# Design review: a minibinder against a PadR family regulator

The target is a PadR family transcriptional regulator from Xanthomonadales.

Target sequence: MMSHEDNSLGAARRSQLLKGLAELAVLSAMRDGPQYGLSIVDRLKQEAGLDVAEGSIYPLLHRLEKAGSVRAEWLLVDGERPRKYYELTDSGRSDLAAVTNEWSRISRSLTEFLQRRVRHDAK

Starting binder: SSEEAREELLEYIVDSYPSLVAAFLRHQARKAARGEPPDSPREAAREFFRWFREFLREHLELLEEAEAQ

Predicted structure:
């Protein structure tokens, strides 16, 4: 039976690797239209396997809003809880493209580096 | 740091509150523009306090979680 410490260590390694990707992931979740904060968290979990804490998503969205990458609006419906929606601005769509391009370059270079080592050892 | 994370969450809460009040006022104005009478004073107060309470509860829970760490 695997120990709880082994599972916690694996989760900590995943979290460390993903710290630099939060902005890309959040911007990407809004690519196809407006989202509210918990929808973004759910979408990242379901579609990308990324666990972003609820307490982390709102500060990130707030920073993106102050930077002009997203805008927010409230949706108020009688009998329902209040919800704040976020959507990409034109600047935010440019940011998404730029960060996606940088990620593509970095990930390809790193993957090639890691695979070159594996291929050499496997001969 | 956790101090920076808590401060950022508090800043989000503080900056969000005036926009919620403004949204509520616009919501009431839209009802009037559609020719709907405003809710009775009691019903209007109930809805505002419900939204205000939900907003506070959700964000206070997040802030409490951050403080426990």
């Amino acid at each position: 039976m695997m120990s709880h410490e082994d599972n916690s260590l694996g989760a900590a390694r995943r979290s460390q690797l993903l710290k630099g990707l939060a902005e890309l992931a959040v911007l990407s979740a809004m690519r196809d239209g407006p989202q509210y904060g918990l929808s973004i968290v759910d979408r990242l979990k379901q579609e990308a396997g990324l666990d972003v804490a609820e307490g982390s998503i709102y500060p990130l969205l707030h920073r993106l809003e102050k930077a002009g990458s997203v805008r927010a609006e409230w949706l108020l419906v009688d009998g329902e809880r209040p919800r704040k929606y976020y959507e990409l601005t034109d600047s935010g769509r440019s940011d998404l493209a730029a960060v996606t391009n940088e990620w593509s370059r970095i990930s390809r270079s790193l993957t090639e580096f890691l695979q070159r080592r594996v291929r050499h050892d496997a001969k | 740091s956790s101090e920076e994370a808590r401060e950022e969450l508090l800043e989000y809460i503080v900056d969000s509150y005036p926009s919620l009040v403004a949204a509520f006022l616009r919501h009431q104005a839209r009802k009037a523009a559609r020719g709907e009478p405003p809710d009775s004073p009691r019903e209007a107060a109930r809805e505002f306090f419900r939204w205000f309470r939900e907003f506070l509860r959700e964000h206070l829970e997040l802030l409490e979680e951050a403080e426990a760490q």

The structures here are computed rather than measured, and every binding outcome is a prediction.

## 1. Y12→Q

Looking at Y12→Q, the predicted binding verdict is unfavorable. In the starting binder, Y12 on helix 1 rests against target Y58 and H62 and hydrogen-bonds to target Y86. With glutamine, the binder has no reliable placement on the target. Glutamine can still form hydrogen bonds, so the missing ring is a likely cause. The starting design remains the incumbent.

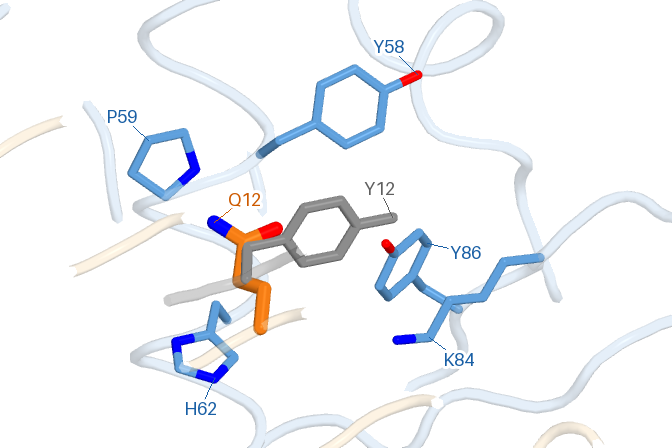
Y12→Q beside target Y58, P59, H62, K84 and Y86, with the old side chain in gray, the new one in orange and target residues in blue. The close-ups each come from a single predicted structure, whose polar contacts are dashed; a bond that most other predictions lack is treated as absent in the text.

## 2. S19→T

My prediction is that S19→T leaves binding about unchanged. Serine and threonine at this helix 1 position both hydrogen-bond to target W74, and the added methyl group appears to be tolerated. Elsewhere, binder E58 loses its salt bridge to target R81 with no evident net cost. The incumbent stays.

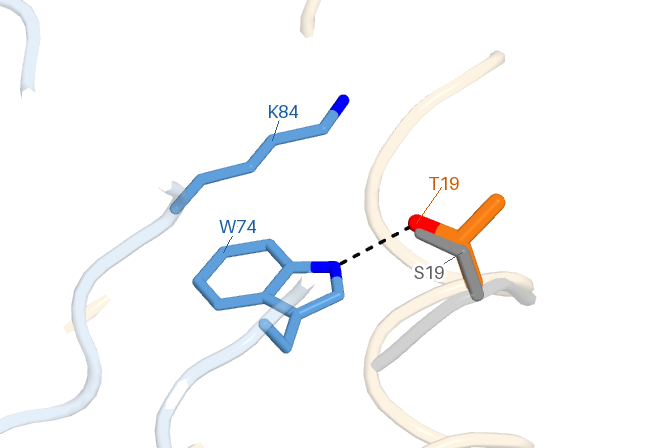
S19→T with target W74 and K84.

## 3. A22→E

The binder is altered by A22→E, and its predicted grip on the target tightens. Neither residue at this helix 1 position keeps a consistent contact with the target, so the contacts do not explain the gain. This variant becomes the incumbent, carrying E22 forward.

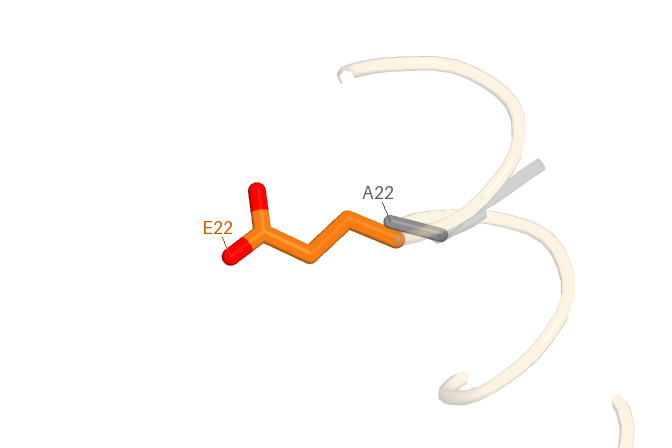
A22→E, with no target residue near enough to draw.

## 4. S19→Y + L20→A + E54→S

For S19→Y + L20→A + E54→S, the computed binding verdict is strongly unfavorable. On the incumbent's helix 1, S19 hydrogen-bonds to target W74 and L20 lies against target W74 and L76. On helix 2, binder E54 touches target P82.

The variant cannot be placed with confidence. Crowding at 19 and lost packing at 20 and 54 are all plausible causes, but they cannot be separated. None of the mutations is kept.

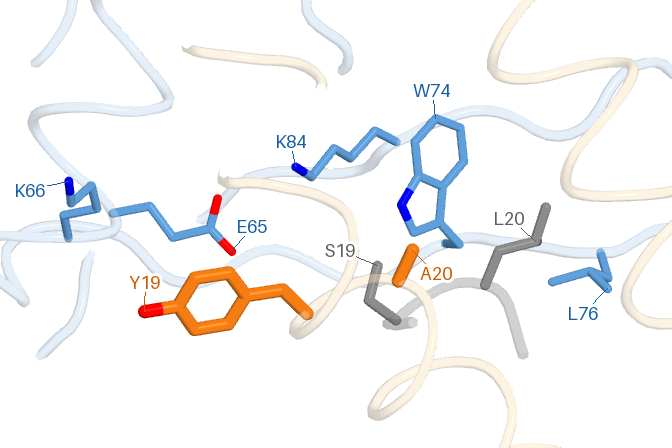
L20→A and S19→Y with target E65, K66, W74, L76 and K84.

## 5. Y12→Q

I expect that Y12→Q, now made alongside E22, greatly weakens binding. The mutation again removes the ring that meets target Y58 and H62 and the hydroxyl that bonds to target Y86, and no dependable complex emerges. Whatever E22 contributes does not make up for that loss. The incumbent keeps Y12.

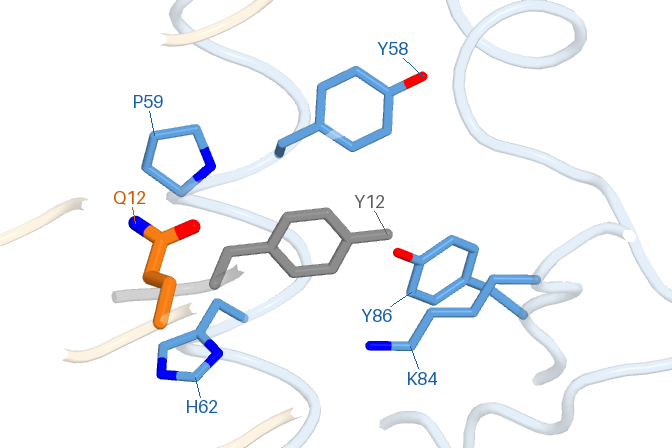
Y12→Q with target Y58, P59, H62, K84 and Y86.

## 6. W51→Y

The binder is altered by W51→Y. Its modeled grip is thereby tightened. On helix 2, W51 sits against target L76 and P82 and hydrogen-bonds to the backbone of target E80. Tyrosine keeps both nonpolar contacts and bonds to the backbone of target V77 instead, while binder F24 gains contact with target L76.

The smaller ring may fit this target loop better while still offering a polar group to its backbone. Y51 joins E22 in the new incumbent.

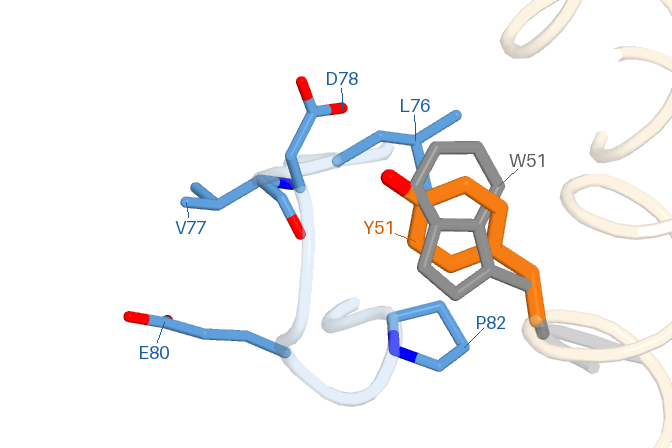
W51→Y with target L76, V77, D78, E80 and P82.

## 7. A5→G + S16→T + F24→V

Looking at A5→G + S16→T + F24→V, all on helix 1, the predicted binding verdict is unfavorable. Position 5 has no lasting target contact before or after. T16 touches target W74 and K84 but lacks serine's hydrogen bond to K84, and V24 still meets target L76.

Binder Y12 also loses its hydrogen bond to target Y86, while target L76 loses its contact with binder L20 and its backbone bond to binder H27. The lost bonds, or a helix made more flexible by glycine, could be responsible. The incumbent stands.

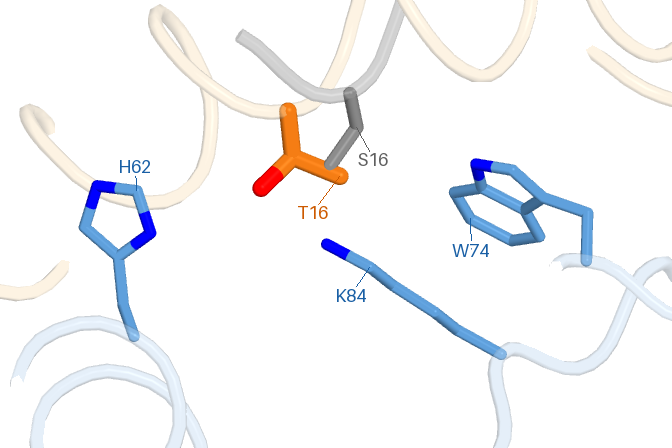
S16→T with target H62, W74 and K84.

## 8. E11→H + Y12→S

My prediction is that E11→H + Y12→S weakens binding severely. On the incumbent's helix 1, E11 forms a salt bridge with target K66, and Y12 engages target Y58, H62 and Y86. Histidine removes the negative charge, serine removes the ring, and the binder's position becomes uncertain. The Y12→Q variants suggest that losing tyrosine could suffice, though the share due to E11→H is unknown. Both mutations are dropped.

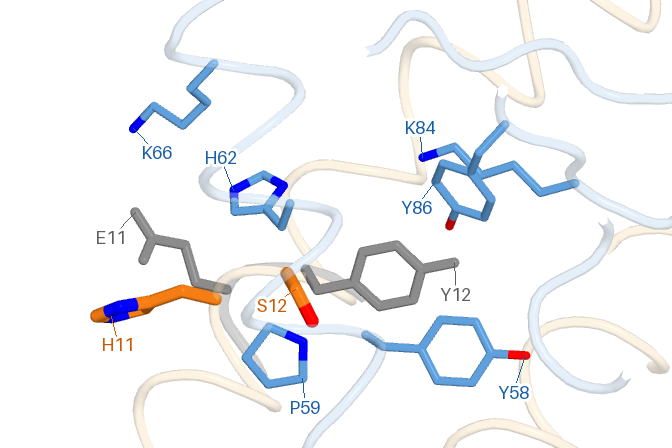
Y12→S and E11→H with target Y58, P59, H62, K66, K84 and Y86.

## 9. Y12→Q

The binder, now carrying E22 and Y51, is altered by Y12→Q, and its predicted grip loosens sharply. Once more, no trustworthy arrangement replaces the one in which Y12 meets target Y58, H62 and Y86. The gain on helix 2 apparently does not make this helix 1 tyrosine dispensable. The incumbent is retained.

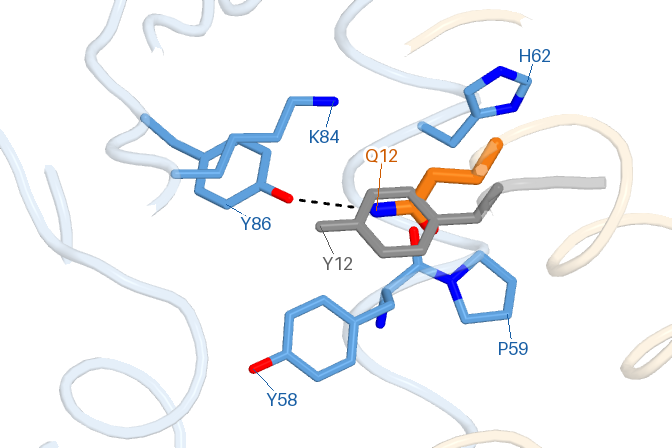
Y12→Q next to target Y58, P59, H62, K84 and Y86.

## 10. L9→Y + Y51→H

For L9→Y + Y51→H, the modeled binding verdict is roughly neutral. On helix 1, L9 touches target P59, and tyrosine extends that contact to target G55 and Y58. On helix 2, H51 keeps target P82 but gives up L76 and the backbone bond to V77.

Binder L20 shifts from target L76 to P82, binder H27 loses its bond to the target L76 backbone, and binder E54 loses its packing against target R81. Binder E58 also comes near the like-charged target E54. Gains at 9 may offset losses around 51, but neither mutation is tested alone. The incumbent stays.

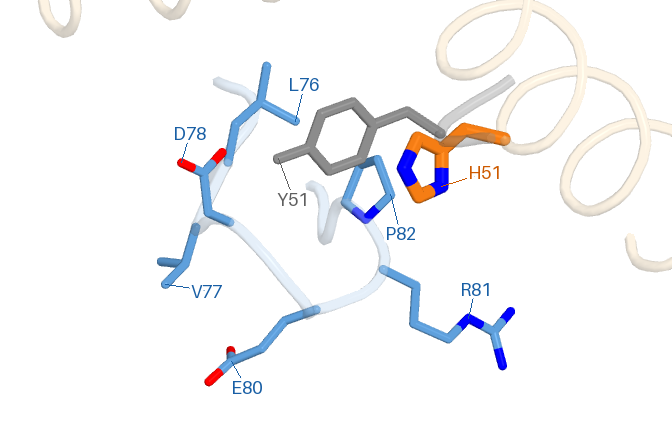
Y51→H with target L76, V77, D78, E80, R81 and P82.

## 11. L20→I

I expect that L20→I weakens binding. Leucine on helix 1 spans target W74 and L76, whereas isoleucine reaches only W74. Binder A23 picks up target L76, but the hydrogen bonds from binder Y12 to target Y86 and from binder S19 to target W74 disappear. The two side chains are equal in size, so shape is the likely issue: isoleucine branches closer to the backbone and may shift how the helix sits. The incumbent keeps L20.

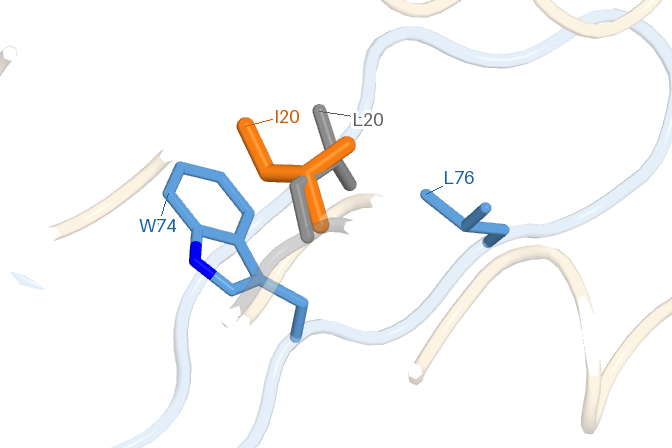
L20→I with target W74 and L76.

## 12. L20→Y + A23→G + Y51→H

The binder is altered by L20→Y + A23→G + Y51→H. Its computed grip is greatly loosened. Y20 keeps target W74 and L76 and adds P82. Where A23 rests on target W74, glycine only grazes W74 and L76. H51 retains target L76 but loses P82 and the V77 backbone bond.

Binder R26 gains a salt bridge to target E73, yet binder Y12, E54 and H59 lose their respective interactions with target Y86, R81 and Y58. Such scattered losses suggest a shifted binder, with no single mutation clearly to blame. The variant is set aside.

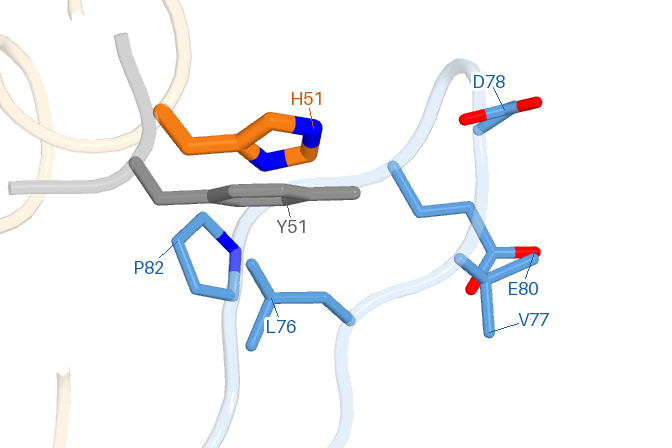
Y51→H with target L76, V77, D78, E80 and P82.

## 13. L62→A

Looking at L62→A, the predicted binding verdict is about neutral. Binder L62 on helix 2 covers target E54, G55 and Y58, while alanine reaches only E54. Binder E58 trades its salt bridge with target R81 for a hydrogen bond to target Y58, and binder E11 gains contact with target H62. These adjustments may compensate for the smaller side chain. L62 stays in the incumbent.

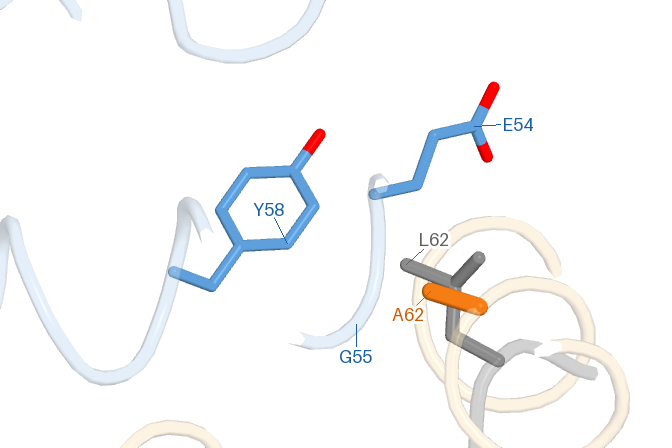
L62→A with target E54, G55 and Y58.

## 14. Q69→M

My prediction is that Q69→M leaves binding essentially unchanged. The position lies in the loop at the binder's C terminus, and neither side chain engages the target steadily, which fits the lack of effect. The mutation is not carried forward.

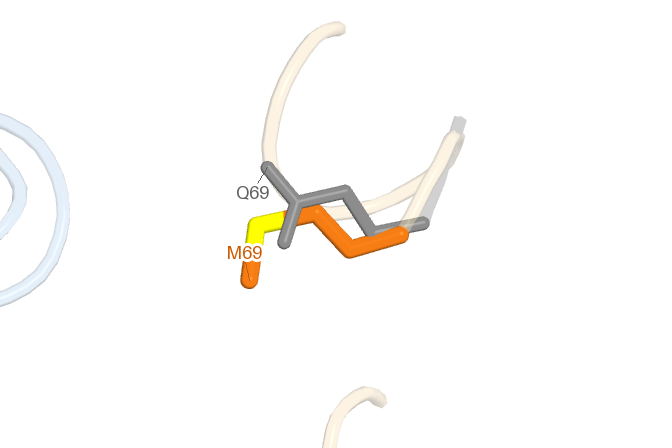
Q69→M, with no target residue within drawing distance.

## 15. H59→Y

The binder is altered by H59→Y, and its predicted grip loosens. Both rings at this helix 2 position lie against target Y58, so the larger one gains no new partner. Meanwhile, binder L20 loses contact with target L76. These changes do not clearly explain the decline. The incumbent is unchanged.

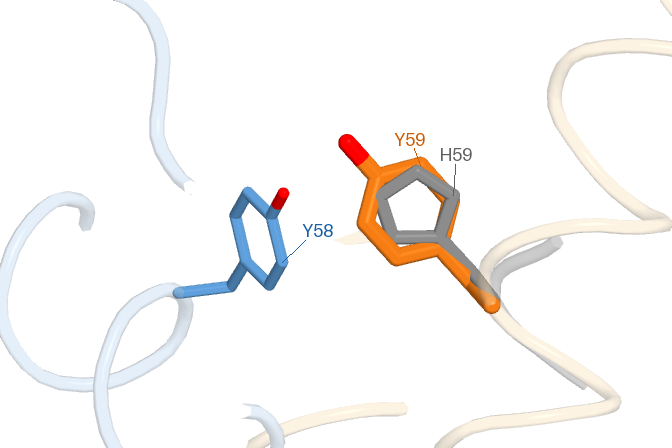
H59→Y with target Y58.

## 16. H59→M + A66→I

For H59→M + A66→I, both on helix 2, the computed binding verdict is favorable. M59 keeps the contact with target Y58, and I66 reaches target G55, where alanine has no regular partner. Flexible methionine may conform to the target ring, and isoleucine may cover the backbone that glycine leaves exposed, but the credit cannot be divided.

Binder L20 loses target L76 here too, so that loss alone is a poor explanation for the H59→Y result. Both mutations enter the incumbent.

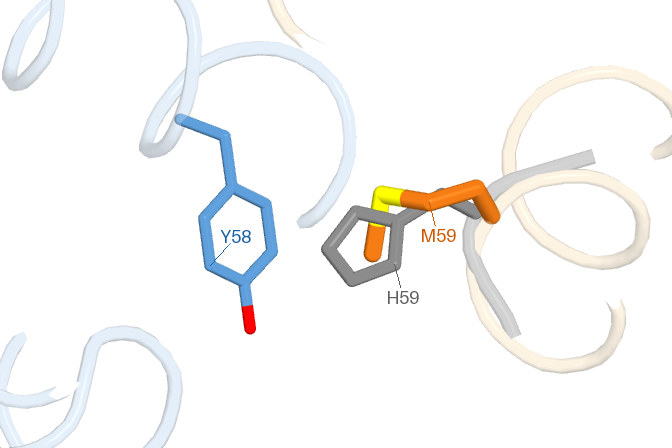
H59→M with target Y58.

## 17. A5→L + S19→T + P38→F

I expect that A5→L + S19→T + P38→F strengthens binding. On helix 1, A5 has no persistent target contact, while leucine reaches target G55, S56 and P59. T19 preserves the hydrogen bond to target W74, and loop position 38 has no steady target partner in either form. Binder L20 regains target L76.

The added packing at 5 is a plausible source of the gain, since S19→T alone is neutral in an earlier background, but neither A5→L nor P38→F is isolated. All three mutations are adopted.

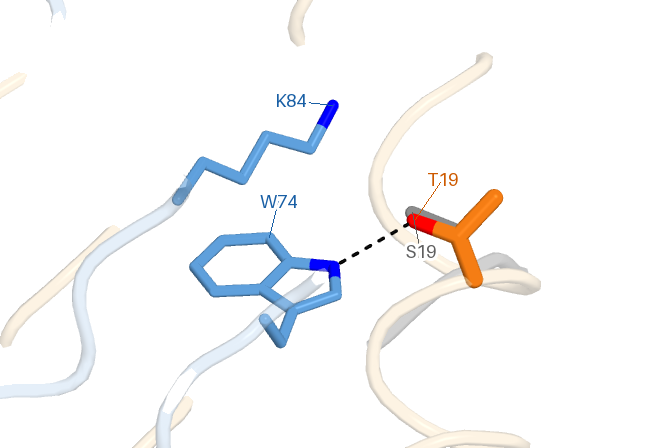
S19→T beside target W74 and K84.

## The best design

Variant 17 is the best overall and is predicted to bind far better than the starting design, with a confidently modeled interface. It carries A5→L + S19→T + A22→E + P38→F + W51→Y + H59→M + A66→I.

Final binder: SSEELREELLEYIVDSYPTLVEAFLRHQARKAARGEPFDSPREAAREFFRYFREFLREMLELLEEIEAQ

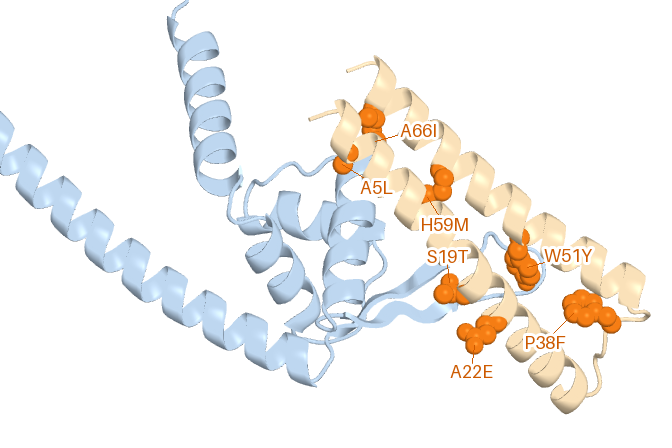
The whole final complex, with the target in pale blue, the binder in pale orange and side chains that differ from the start as orange spheres.

## What this target wants from a binder

The predictions most consistently favor tyrosine at binder position 12, with its ring against target Y58 and H62 and its hydroxyl near target Y86. Every variant that replaces it loses a reliable placement. Around it, binder E8 and E11 pair with target R63 and K66, and binder D15 and S16 hydrogen-bond to target H62 and K84, although none of these is tested singly.

At target W74 and the loop from L76 to P82, the predictions favor leucine at binder 20, a small hydroxyl-bearing residue at 19, and tyrosine over tryptophan at 51. Binder A23, F24 and F55 add nonpolar contact, while binder H27 and K31 engage target D78.

Along the target helix from G55 to P59, the favored design presents nonpolar side chains at binder 5, 9, 59 and 62, though 62 tolerates alanine. Binder I66 arrives with a predicted gain, but its contact with target G55 does not persist in the final model. Binder E22 is favored for reasons the contacts do not reveal.

The predictions argue against glutamine at 12, isoleucine at 20 and tyrosine at 59. With less certainty, because the evidence comes from combined mutations, they also argue against serine at 12, alanine or tyrosine at 20, tyrosine at 19, and glycine in helix 1.